Side-chain swaps in a minibinder against a Mycobacteroides ESAT-6-like protein

The target was an ESAT-6-like protein from Mycobacteroides: MTRFDVTPERLLEAAKFAQDTADGLIDRHQRVSQQVTALLDTGWTGQAADAYRKGWSEWDQGFRKVVTGLLHKVYIMQNNAASFANLDVNNAANMNDVGRNL

The starting minibinder was: MLDDDDDLDLEDLVKWIEYPEKFFKEIEKLAKKSPDGKRKKKAAEIADEISEITEEAAAAASL

All structures and binding outcomes here were computed, not measured.

The first variant combined E26Q, I46R, I53V and L63M. The binder's I46 had rested against target Q35, V36 and L39, and its I53 against target R28, V32, W59 and F63. The variant scored below the starting design, which remained the current lead. Arginine lost target L39 and valine lost V32, so thinner hydrophobic packing may have been the cost.

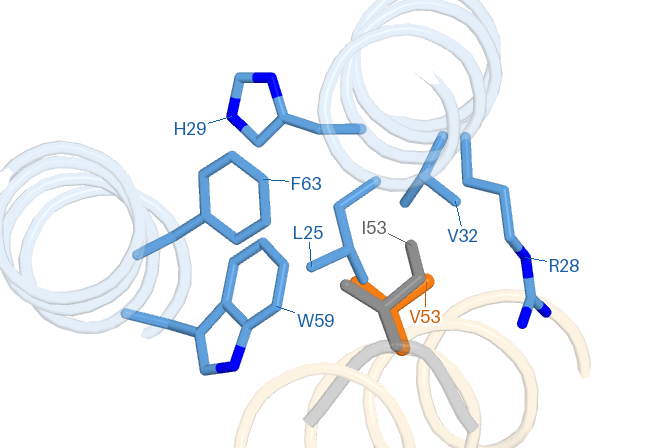
Binder swap I53V, old side chain gray and new orange, with target residues including V32, W59 and F63 in blue. These views use one predicted model apiece and draw its polar contacts as dashes; some don't hold up in repeat predictions, and the text doesn't count them.

Next came D7S, I17M and A43L. Of the old residues, only A43 reached the target, grazing its L39. Predicted affinity was higher, and this became the current lead. The new leucine nestled against target L39, W44 and Y52, while the other two swaps made no lasting contact. Filling that hydrophobic space was the likeliest benefit, though no variant isolated it.

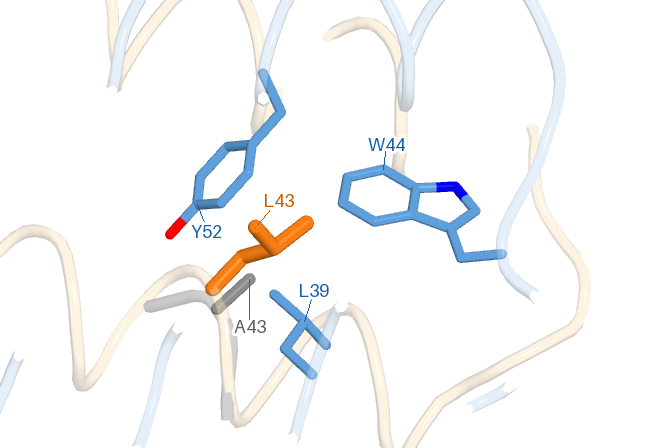
Binder swap A43L beside target L39, W44 and Y52.

W16K, R39D and E52K followed. The binder's tryptophan had covered target W59, G62, F63 and V66, its arginine had touched W44, and its glutamate had formed a salt bridge with R28. By the model, this variant was less likely to bind. Binder K16 and D39 held no contacts, and K52 only brushed the like-charged target R28. Lost burial and lost charge pairing could both have contributed.

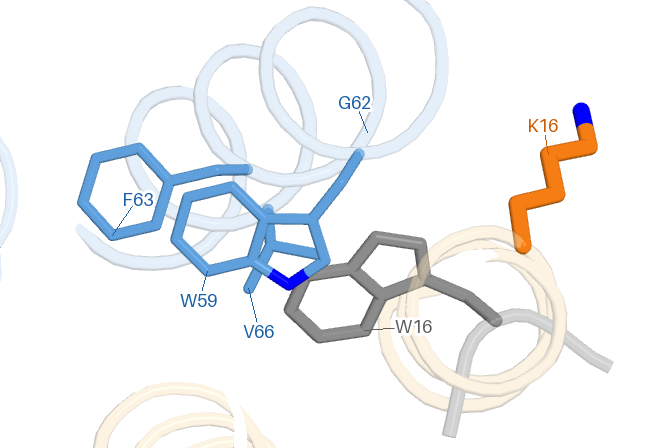
Binder swap W16K near target W59, G62, F63 and V66.

Another variant joined W16K to L2D, A60L and S62H. Besides the tryptophan, only binder A60 had touched the target, at L70. The result was a predicted loss. Binder L60 added target F17, A18 and T21, but K16 again found no partner, and the added packing apparently could not compensate.

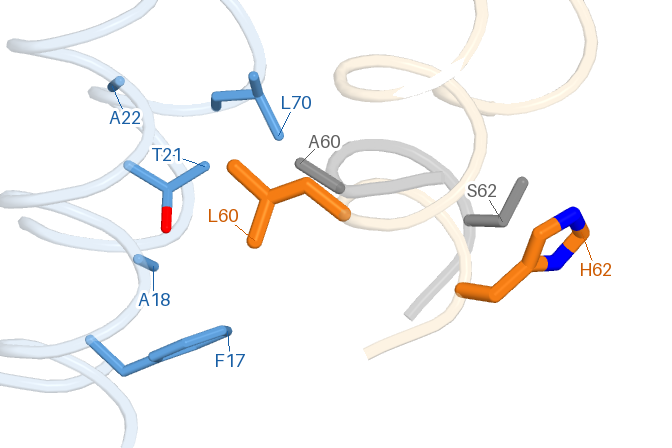
Binder swaps A60L and S62H with target F17, A18, T21 and L70.

L2Q, Y19N, I27L and T54S were tried together. Binder Y19 had lain across target G55, E58 and W59, hydrogen bonding to E58, while binder I27 met target A51 and Y52. The variant was inferior by the score. Serine kept the threonine's hydrogen bond to target W59, but asparagine lost the tyrosine's contacts and leucine lost A51, probably loosening the binder's first helix.

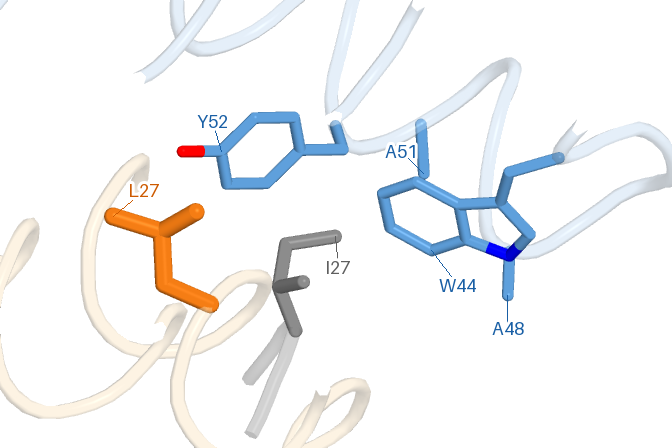
Binder swap I27L near target W44, A48, A51 and Y52.

W16M, F24Y and I50V changed three binder residues that all touched target W59. Predicted affinity was lower. The methionine reached only target G62, the tyrosine lost W59, and the valine lost W56, suggesting poorer coverage of the target's aromatic patch.

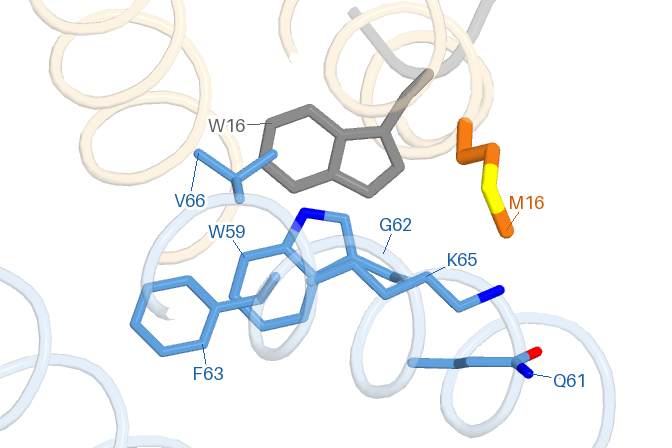
Binder swap W16M with target W59, G62, F63 and V66.

The next variant carried M1F, L2F, Y19Q and I50F. The binder's first two residues had made no stable contact, its Y19 had bonded to target E58, and its I50 had met target W56 and W59. It scored far below the current lead. Binder F50 added target V32, but Q19 disengaged and the binder's W16 lost contacts. W16 had done the same alongside Y19N, hinting that the tyrosine helped seat this helix.

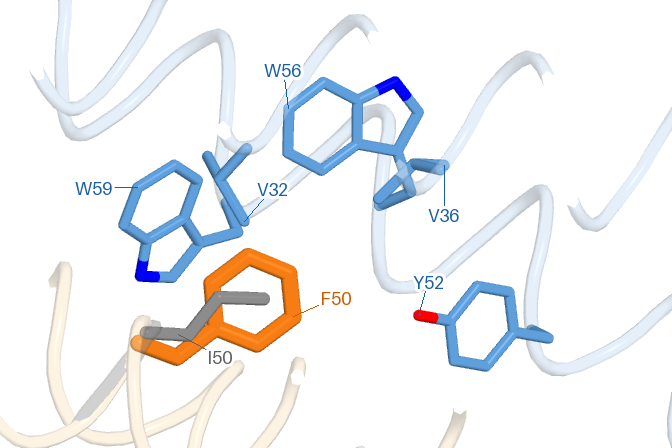
Binder swap I50F among target V32, W56 and W59.

P20I, F24L, S34E and P35L came next. Binder P20 had skimmed target W59, binder F24 had touched target Y52 and W59, and the other two had no lasting partners. The predicted gain was large, and this became the current lead. In a shifted pose, binder I20 covered target G55, E58 and W59, binder L24 met target Y52 and G55, and binder L35 met target W44. Binder E34 hydrogen bonded to target W44 and the backbone of Q47, A48 and A49. A carboxylate suits the exposed amides at the start of a helix, which may explain part of the gain, though the four swaps were never separated.

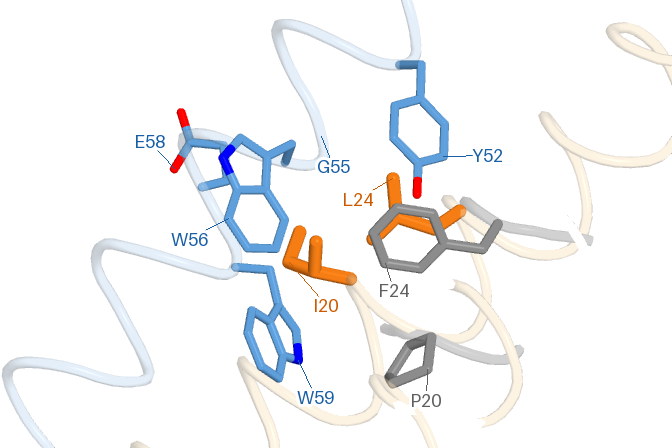
Binder swaps F24L and P20I with target Y52, G55, E58 and W59.

L30M, L35W, I46Y and L63I were then applied. Binder L30 had grazed target A48 and binder I46 had met target Q35, V36 and L39. The binder's L35 had touched target W44, and its L63 target F17, A18 and K73. Predicted affinity was much lower. The pose moved, and although methionine gained contacts and tyrosine kept the old ones, binder W35 and I63 lost theirs. Both leucines may have served as anchors.

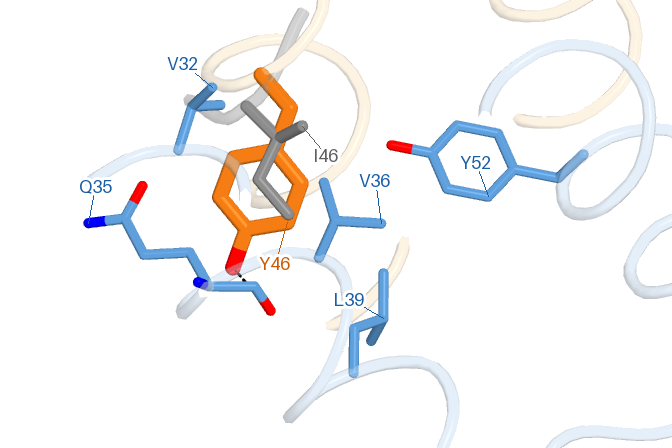
Binder swap I46Y beside target Q35, V36 and L39.

Another set was D5E, L24A, I53E and E56R. Binder L24 had touched target Y52 and G55, binder I53 had occupied a largely hydrophobic site, and binder E56 had paired with target R28. The variant was far inferior by the score. Alanine lost contact, and arginine put a positive charge beside target R28. Binder E53 formed a salt bridge to R28, but probably paid for bringing charge against target W59 and F63.

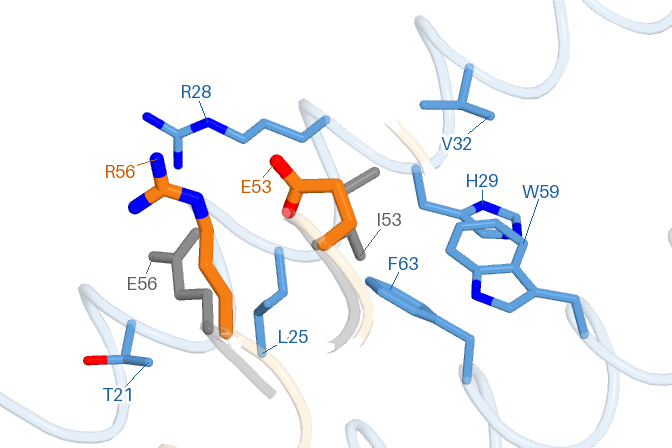
Binder swaps I53E and E56R near target L25, R28, W59 and F63.

L10Q, W16T, L24Y and I27V all fell in the binder's first helix. Its L10 had touched target V66, G69 and K73, its W16 target E58 and G62, and the other two target Y52 and nearby residues. A large predicted loss followed. Glutamine and threonine made no stable contacts, tyrosine lost target G55, and valine lost A48, plausibly leaving too little nonpolar surface buried.

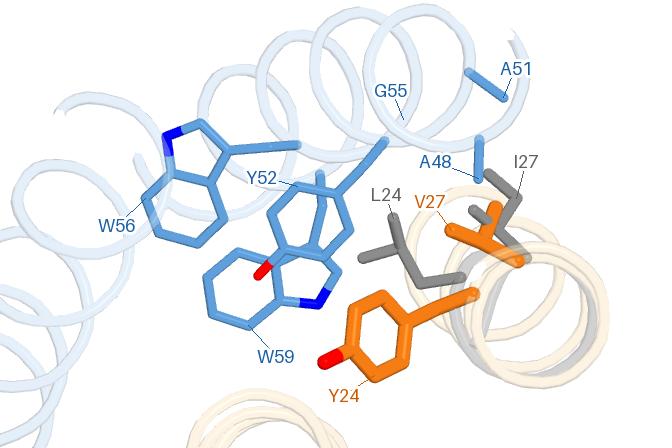
Binder swaps I27V and L24Y with target A48, A51, Y52 and G55.

In the variant with L2D, F23L, L24F and A57L, the old binder residues F23 and L24 had both lain over target G55, and binder A57 had brushed target L25 and V66. The model rated it much less likely to bind. Binder L23 lost contact, while F24 and L57 gained some. Their bulk may have nudged the helices, since binder L10 and E34 also lost contacts.

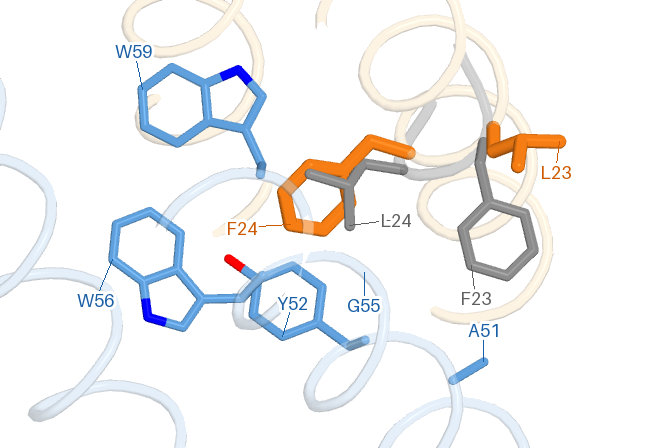
Binder swaps L24F and F23L near target Y52, G55 and W56.

L13F, L43F, A60F and L63I followed. Binder L13 had met target K65 and V66, and binder L43 target L39 and Y52. This variant scored below the current lead. Binder F43 and F60 reached more of the target, but F13 lost target V66 and binder I63 again disengaged. Those losses may have outweighed the added packing.

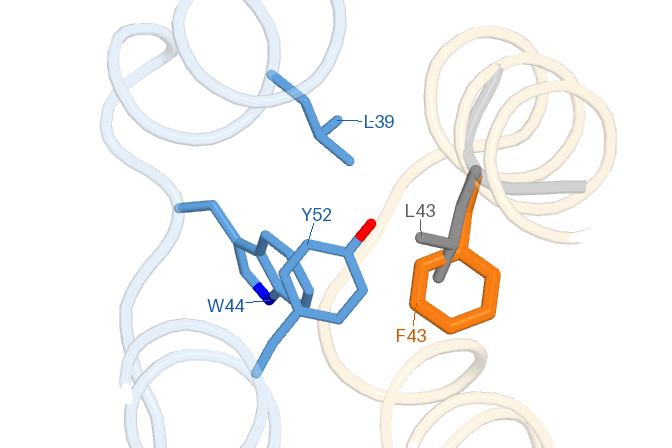
Binder swap L43F beside target L39, W44 and Y52.

Next were I27K, L30W, L35V and A61W. Binder I27 had fitted against target A48, A51 and Y52, and binder L35 against target W44, while the other two made glancing contacts. Predicted affinity fell sharply. Lysine kept only target A51, the tryptophans added little, and binder E34 lost its hydrogen bond to target W44. A charge was probably ill suited to the isoleucine's nonpolar site.

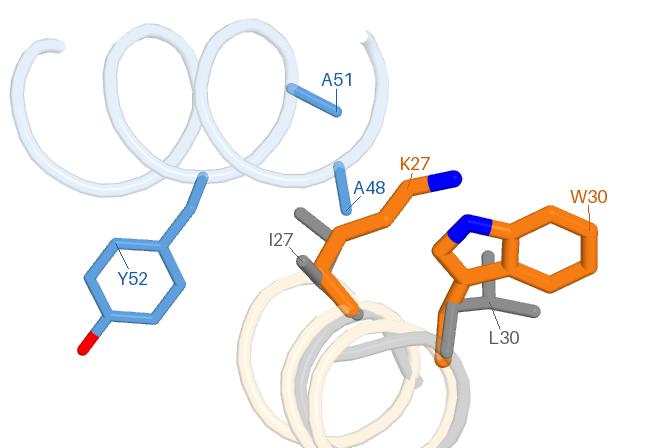
Binder swaps I27K and L30W with target A48, A51 and Y52.

L2F, E52Q and E56W replaced a leucine that grazed target K65 and two glutamates that formed salt bridges with target R28. The score was essentially unchanged, and the current lead stayed. Glutamine hydrogen bonded to target R28, and tryptophan spread over T21, G24, L25 and R28, perhaps offsetting the lost charge pairs.

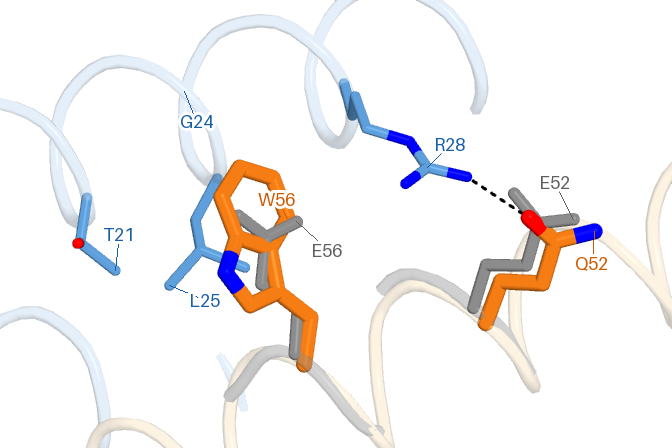
Binder swaps E56W and E52Q near target T21, G24, L25 and R28.

M1S, E21V, A47T and A61V were combined next. Binder E21 had skimmed target W59 and binder A61 target L70 and K73, while the others had no stable contact. The variant was superior by the score and became the current lead. Binder T47 hydrogen bonded to target Y52, and both valines stayed peripheral. That bond may have helped, as may new packing by the binder's F23, K42 and L43.

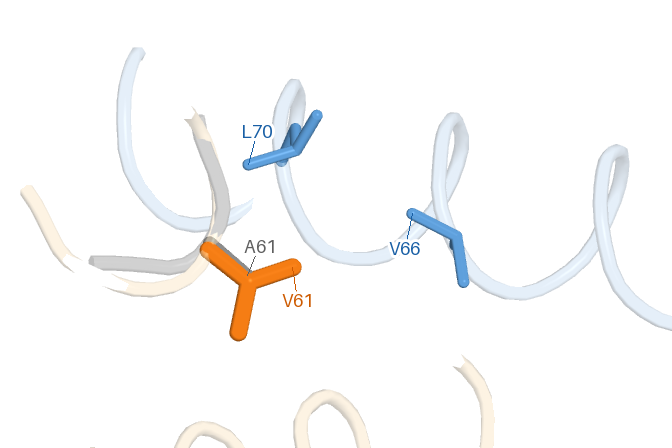
Binder swap A61V beside target V66 and L70.

This was the best design overall, scoring far above the start with a confidently predicted interface. It carried D7S, I17M and A43L, then P20I, F24L, S34E and P35L, then M1S, E21V, A47T and A61V.

Its sequence was: SLDDDDSLDLEDLVKWMEYIVKFLKEIEKLAKKELDGKRKKKLAEITDEISEITEEAAAAVSL

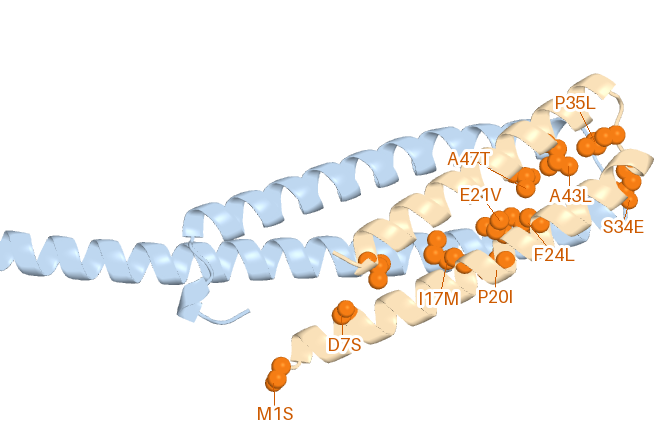
The final complex, with the target pale blue, the binder pale orange and side chains that differ from the start as orange spheres.

The predictions favored two helices laying hydrophobic side chains along the target's W44, Y52, W56, W59, F63 and V66. On the binder's first helix these were L10, L13, M17, I20, F23, L24 and I27, and on the second L43, I46, I50 and I53, with L35 and L63 in the loop and tail. Binder W16 and Y19 appeared important in the early pose but were not part of the final interface.

The favored polar residues had specific partners: binder E34 at the target's Q47 to A49 backbone, binder T47 and T54 at target Y52 and W59, and binder glutamates 49, 52 and 56 around target R28, although glutamine at 52 with tryptophan at 56 did about as well. Because swaps came in groups, lessons about single positions remain inferences. The predictions argued against charge at nonpolar binder positions 27, 46 and 53, positive charge near target R28, trimming the central hydrophobic side chains, and assuming that a bulkier residue with more contacts would improve the design.